Designing a minibinder for an SRPBCC domain-containing protein

A binder for this site must meet two kinds of surface at once. The target, an SRPBCC domain-containing protein from Gammaproteobacteria, presents a patch of leucines and phenylalanines beside a strand edge whose polar groups need hydrogen-bond partners when water is displaced. All structures and binding outcomes here are computed predictions, with none measured at the bench.

The target sequence is: MKMFTHTVVSDTVEINAPIELVWEILVDIAQYPHWNPFTVKIEGNLKVGNALDLHVNMPKRGDRVQTEIVEKIDAPHCLSWGMTLGLSPLLSALREQKLESISINRCSYVTSDRFSGLLSPLVYFLFYDDVYGGFNRVAYALKNKAEIAWKNQNYGDQHMRDMNKNTLLTSQNGN

The starting binder, 64 residues with three helices, is: VRLSLAGLPPEEQLVQFLRFLFDDDDDDDDDDDDEDIERLARRVLRAAENGDDESVTRYAWDFL

Predicted starting complex, target first:
């Protein structure tokens, strides 16, 4: 519905990790129960057009399971899913999760949900606190997960390079 | 609370969505609430089919 549109937008969170590493965490939906405090589980296959069952923590309104359709997978920048009630006059909702590169080892994350249609003001009124709070919990959890993974990868890579350098020097000097 | 709309007729989609919207922690007597939700869904659907946007909004907010 064109007359009523309401959008919930998270804070923009800067993540000290490469955008590709953050993207791989974001699209690995099978791992969500281990790190995602808002979308605590996803059932389904992440492919445009597929239905996903999203298990969502809603502290004020109560936890819910909701089915949404994957709308966009634009690696490594945008993942979106949504739902439509009726043929568009009552409600459409579109969730977007967006990443933008700041530098080779830093990116930003923001997520939003846009409600459109005659029921948009009511949905926005009832769910704003849980959705806004949940989006920020996801944003900071993603930041934490990605930065830990990046630090672990750097430690592993440095250790592997040190081992390889020592091996190469031994081979060149050795027998 | 589970919201799954795929394959449902429009009235049932709306019933499930309205139940999703108005669910709370008070589960004392769900049968009466279900009938009220079903009546709301019928009123909203009929108003939407007639293009009566103001009644759609009024019915939903009044139920709140």
């Amino acid at each position: 519905m064109k007359m009523f549109t309401h959008t919930v937008v998270s804070d923009t969170v800067e993540i000290n990790a490469p955008i590709e590493l953050v993207w791989e965490i974001l699209v690995d939906i099978a791992q969500y129960p281990h790190w995602n405090p808002f979308t605590v589980k996803i059932e389904g296959n992440l492919k445009v057009g597929n239905a996903l069952d999203l298990h969502v923590n809603m502290p004020k309104r109560g936890d819910r399971v909701q089915t949404e359709i994957v709308e966009k997978i634009d690696a490594p920048h945008c993942l979106s899913w949504g739902m439509t009630l009726g043929l568009s006059p009552l409600l459409s909702a579109l969730r977007e999760q967006k990443l933008e590169s700041i530098s080779i080892n830093r990116c930003s994350y923001v997520t939003s949900d846009r409600f459109s249609g005659l029921l948009s003001p009511l949905v926005y009124f009832l769910f704003y606190d849980d959705v806004y709070g949940g989006f920020n919990r996801v944003a900071y959890a993603l930041k934490n997960k990605a930065e830990i993974a990046w630090k672990n990868q750097n430690y592993g890579d440095q250790h592997m390079r040190d081992m390889n350098k020592n091996t190469l020097l031994t081979s060149q000097n050795g027998n | 609370v589970r919201l799954s709309l795929a394959g449902l007729p429009p009235e049932e989609q709306l019933v499930q969505f309205l139940r999703f919207l108005f669910d709370d922690d008070d589960d004392d007597d769900d049968d009466d609430d279900d009938e009220d939700i079903e009546r709301l869904a019928r009123r909203v659907l009929r108003a939407a089919e007639n293009g009566d946007d103001e009644s759609v909004t009024r019915y939903a907010w009044d139920f709140l």

Each variant is made from, and compared with, the best design so far, called the parent.

The first variant combines F22→W and V56→A. Binder F22 rests against target L122, and binder V56 against target L118. The prediction is that binding falls sharply. No reliable bound structure emerges. Tryptophan may be too bulky or alanine too small, but their effects cannot be separated.

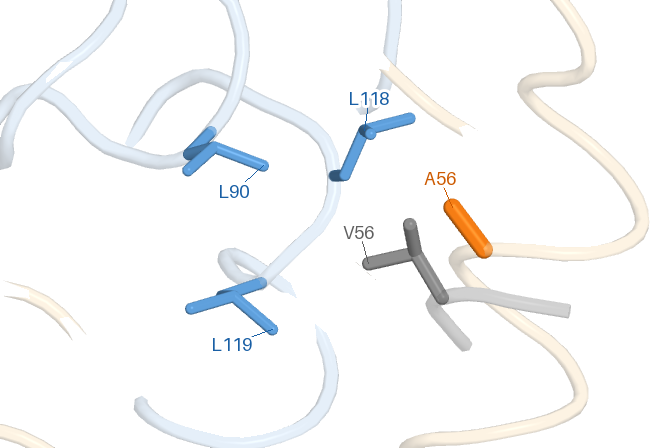
Binder V56→A, with the old side chain in gray, the new one in orange, and target L90, L118 and L119 in blue. Throughout, dashed lines are the polar contacts of just the one model drawn; the text follows the consensus of the predictions, so the two can differ.

Next come S4→L and V56→L, at positions that graze target T67 and lie against target L118, respectively. Carrying these changes, the design is expected to bind far more weakly than the parent. Again its placement on the target is uncertain. Position 56 may be sensitive to size, although neither substitution there is tested alone.

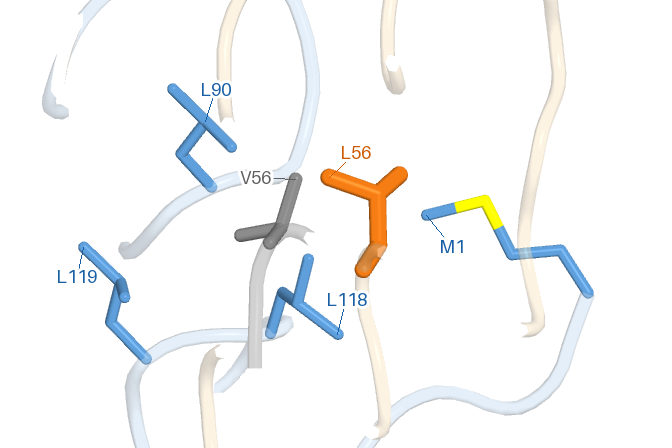
Binder V56→L with target M1, L90, L118 and L119.

The pair L5→Q and F22→L alters a leucine that brushes target M83 and L85, and the ring on target L122. The predicted binding outlook is negative. Binder Q5 makes only glancing contacts, L22 has no lasting partner, and L64 shifts from target F125 to target L122. Leucine may lack the reach of the ring it replaces.

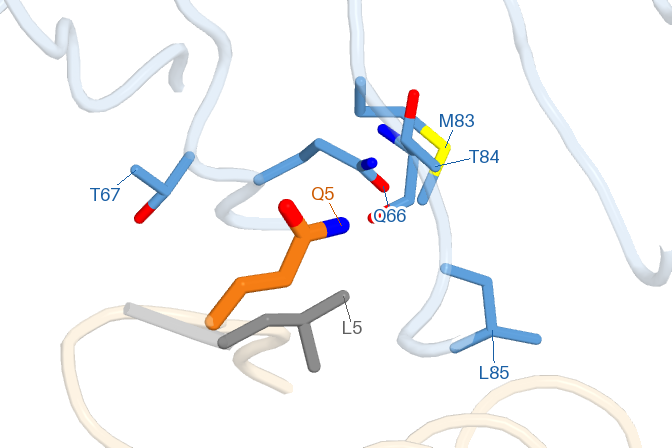
Binder L5→Q with target Q66, T67, M83, T84 and L85.

Another variant joins R2→K and L21→V. Binder R2 forms a salt bridge with target D53, while binder L21 contacts target V123, L126 and F127. The computed call is that binding stays about level. Lysine keeps the bridge. Valine retains only F127 of those three, but binder L64 picks up target L126, perhaps compensating.

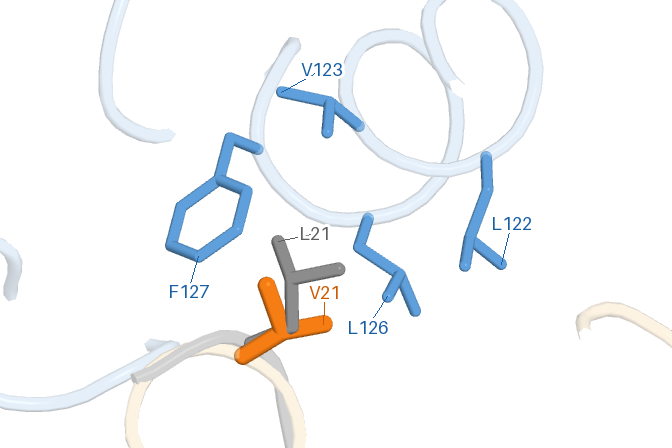
Binder L21→V with target L122, V123, L126 and F127.

R2→E reverses the charge facing target D53, and L14→M changes a side chain lying on target L90. With both, the design is predicted to bind much like the parent. The salt bridge disappears, while methionine reaches target L85 as well as L90. Either the bridge matters little or the added packing offsets its loss.

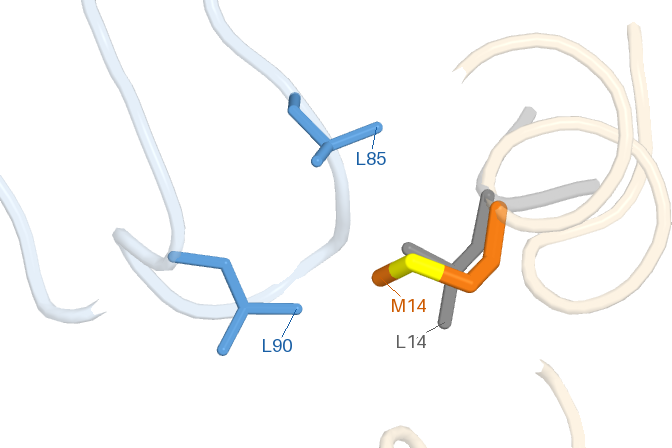
Binder L14→M with target L85 and L90.

L5→Y, made alone, puts an aromatic ring where leucine skims target M83 and L85. The modelled outlook for binding is neutral. Tyrosine settles against target M83, so a closer contact need not bring a better prediction.

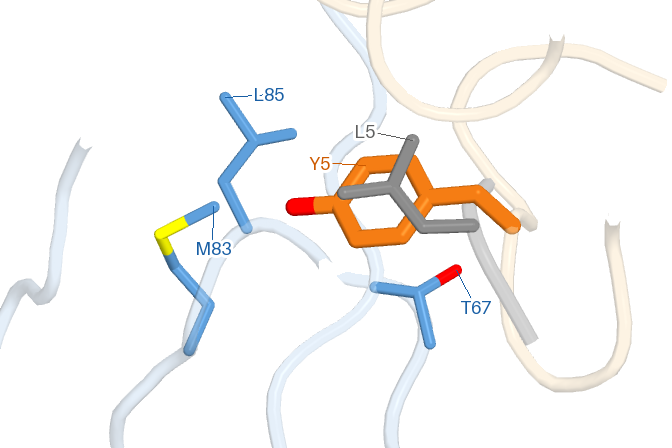
Binder L5→Y with target T67, M83 and L85.

D23→N and A48→Q change residues that lightly touch target R64 and L90, respectively. Predicted binding is essentially flat. Asparagine remains a marginal contact, and the longer glutamine leans on target L90. The charge at binder position 23 appears dispensable, at least in this pairing.

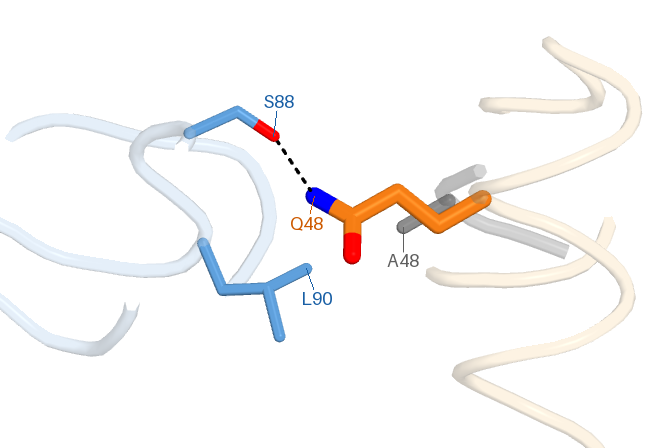
Binder A48→Q with target S88 and L90.

The next changes are L3→Q and D53→A. Binder L3 pairs its backbone with target V65 and T67 and contacts target Q66, while binder D53 sits on target L118. So changed, the design is expected to bind more weakly than the parent. Alanine still meets L118, but glutamine holds no stable contact. The side chain at position 3 may help align the backbone for pairing, though losing the aspartate could also matter.

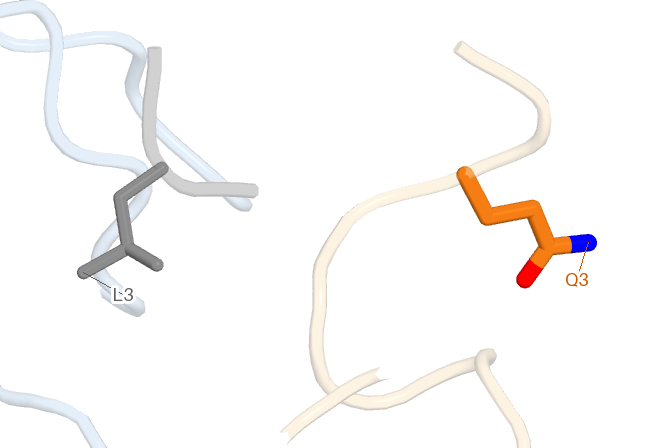
Binder L3→Q, with the old binder laid onto the new pose and no target residue near enough to draw.

L5→Y returns, now with F20→I. Binder L5 skims target M83 and L85, while binder F20 contacts target R64 and F127 and makes a backbone hydrogen bond to R64. The computed binding outlook is neutral. Isoleucine keeps only the packing against R64, and tyrosine merely brushes the target, suggesting that the phenylalanine's other contacts are not essential.

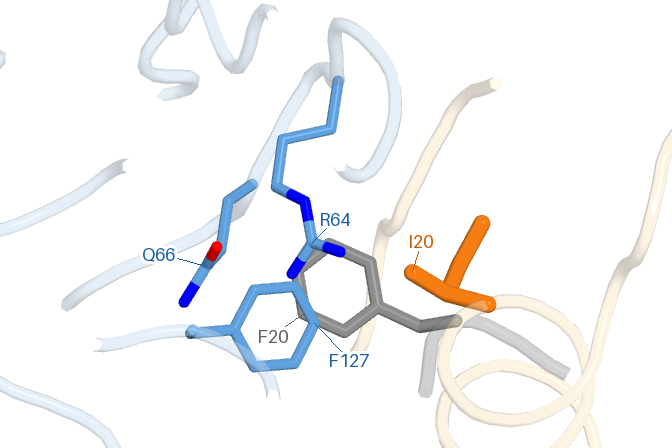
Binder F20→I with target R64, Q66 and F127.

D53→L alone replaces the binder's aspartate beside target L118 with a hydrophobic group of similar size. The prediction is that binding goes down. Yet leucine touches target M1 and L118, and binder P10 and L64 gain target L87 and L126, respectively. These contacts do not explain the decline; the carboxylate may have a polar role that leucine cannot fill.

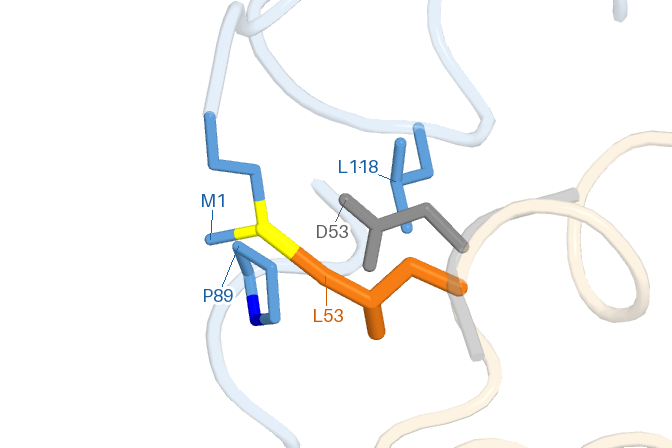
Binder D53→L with target M1, P89 and L118.

F22→L is now paired with A60→D. The old ring rests on target L122, and the alanine grazes target L119 and L122. Carrying both changes, the design is predicted to bind far more weakly than the parent. No dependable bound arrangement is found. A charge beside two leucines is probably costly to strip of water, and may compound the loss of the ring.

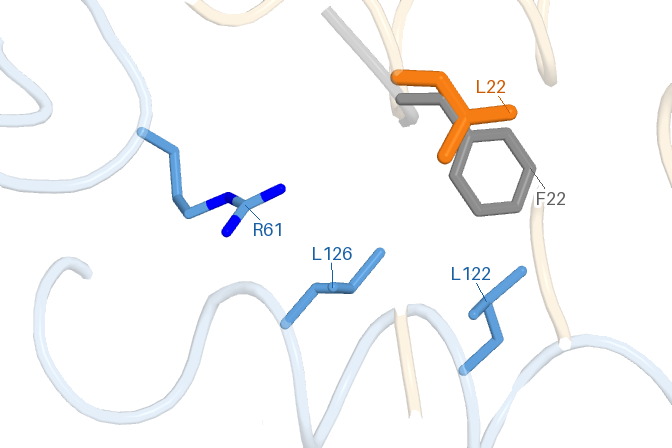
Binder F22→L with target R61, L122 and L126.

R2→P and F17→H replace the partner of target D53 and a ring nestled among target M83, L85, L91, L119 and V123. The predicted binding outlook is strongly negative. The binder cannot be placed with confidence. Polar histidine likely suits that greasy pocket poorly, and proline may distort the neighboring backbone pairing; either could be responsible.

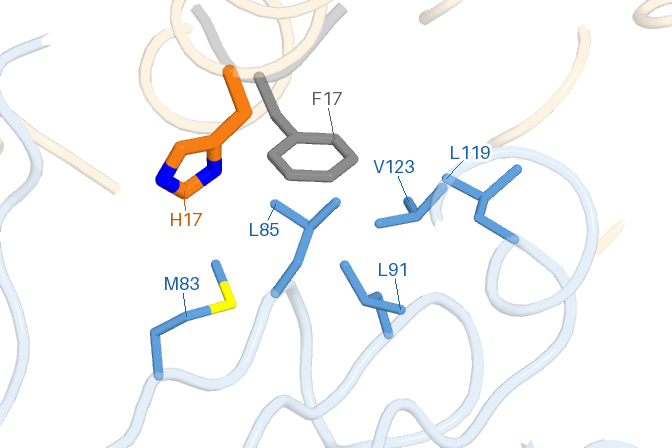
Binder F17→H, laid onto the earlier design's pose, with target M83, L85, L91, L119 and V123.

Q13→E and A48→H alter two light contacts, the first with target L85 and G86, the second with target L90. The computed call is that binding goes up, and this variant becomes the parent. Binder E13 lies against target L85 and hydrogen-bonds to the backbone of G86. Binder H48 contacts target S88 and L90 and bonds to the S88 backbone. Binder D53 also gains a bond to the backbone of target K2, while binder F17 loses target V123. Satisfying the backbone groups of these loops plausibly explains the gain, though neither change is isolated.

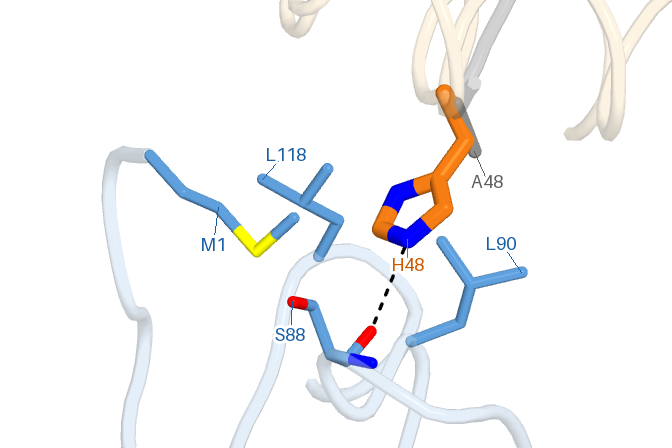
Binder A48→H with target M1, S88, L90 and L118.

F20→Y adds a hydroxyl to a ring that, in this parent, lies against target R64 and Q66. With it, the design is expected to bind more strongly, and the change is kept. Tyrosine preserves the packing and the backbone bond to R64 while adding a hydrogen bond to Q66, and binder D23 gains a backbone bond to target R61. The likely advantage is a polar tip that suits the glutamine's amide, which neither phenylalanine nor isoleucine offers.

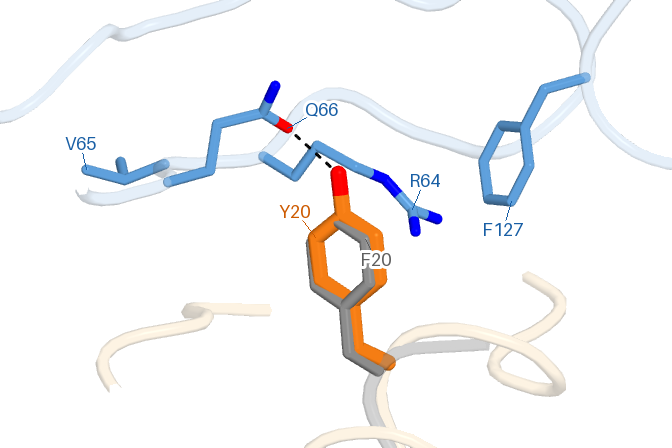
Binder F20→Y with target R64, V65, Q66 and F127.

V1→I and L3→F enlarge two residues that pair with the target strand and rest on its R64 and Q66, respectively. The modelled outlook for binding is negative. The backbone pairing survives, but both packing contacts vanish, as does the bond from binder D23 to target R61. The larger side chains may fit less snugly along the strand.

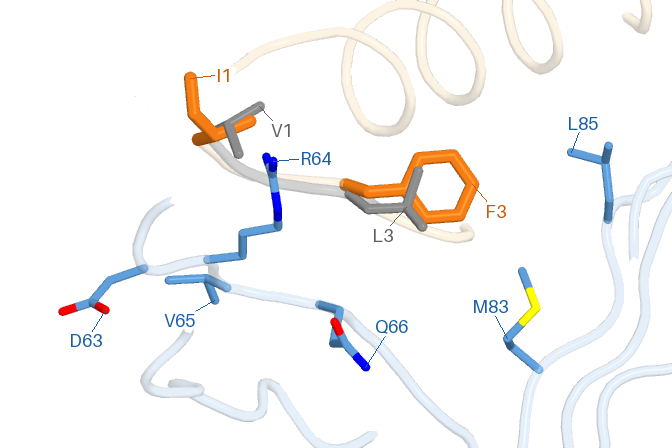
Binder L3→F and V1→I with target D63, R64, V65, Q66, M83 and L85.

S4→D and Q16→T change a serine that grazes target T67 and a glutamine with no persistent target contact. Predicted binding rises, and both changes are carried forward. Aspartate now sits against T67, binder L5 closes on target L85, and threonine stays out of contact. The binder's first loop may be better seated, although an indirect effect of threonine is also possible.

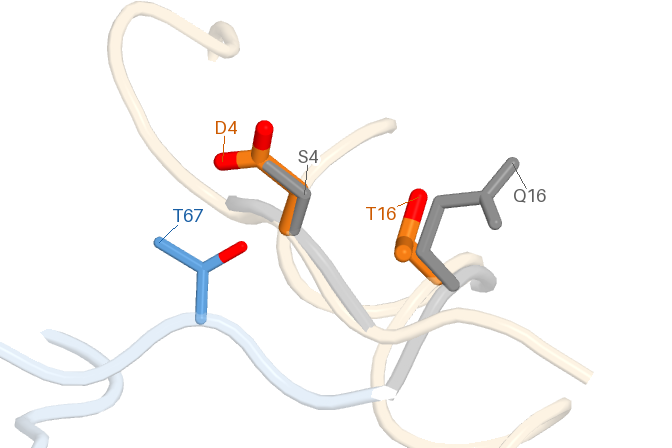
Binder S4→D and Q16→T with target T67.

A6→R and D23→L replace an alanine without a regular partner and an aspartate making backbone hydrogen bonds to target R61 and R64. Carrying these, the design is predicted to bind far more weakly than the parent. Neither new residue engages the target. Binder V1 also loses its packing on target R64, and binder L3 loses target Q66 and its bond to V65. Since asparagine was tolerated at position 23 in an earlier parent, this loop may need a small polar residue to hold its shape, though the arginine could share the blame.

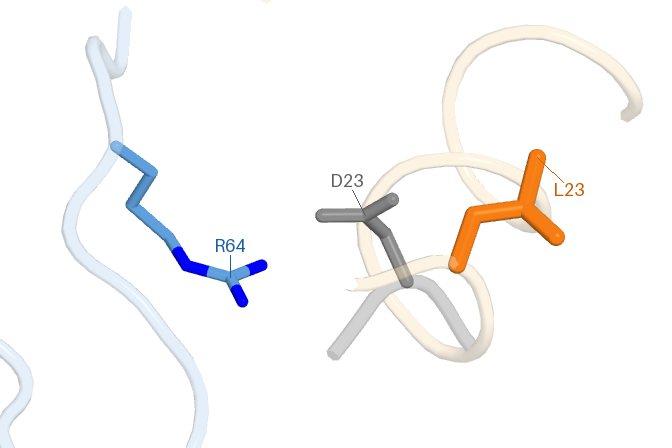
Binder D23→L with target R64.

The best design therefore carries S4→D, Q13→E, Q16→T, F20→Y and A48→H. It is predicted to bind far better than the start, and its interface is modelled with confidence.

Its sequence is: VRLDLAGLPPEEELVTFLRYLFDDDDDDDDDDDDEDIERLARRVLRAHENGDDESVTRYAWDFL

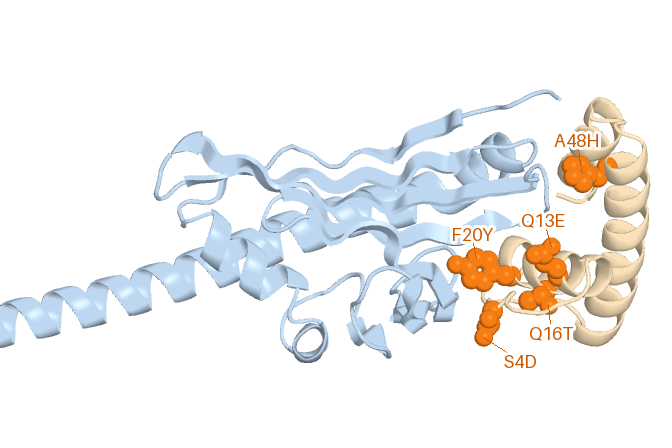
The whole final complex, with the target in pale blue, the binder in pale orange, and side chains that differ from the start as orange spheres.

Against this target, the predictions favor a hydrophobic center bordered by hydrogen bonds. In the center, binder F17 fills the pocket around target M83, L85, L91 and L119, with binder L14 alongside. Binder L21, F22, W61 and L64 cover the target's helical surface from P121 to F127, and binder V56 meets target L118. Phenylalanine at 17 and 22 and valine at 56 are the safest choices, though the evidence comes from paired changes. Binder positions 2, 5, 14 and 21 allow some variation.

At the border, the predictions favor binder V1 and L3 along the target strand, tyrosine at 20 for target Q66, E13 with H48 beside the target's L85 to L90 stretch, and D4 with T16. They also favor keeping aspartate at binder position 53 and a small polar residue at 23. They argue against polar or charged groups in the center, extra bulk at positions 1 and 3, and trading these border aspartates for leucine, even where that adds packing.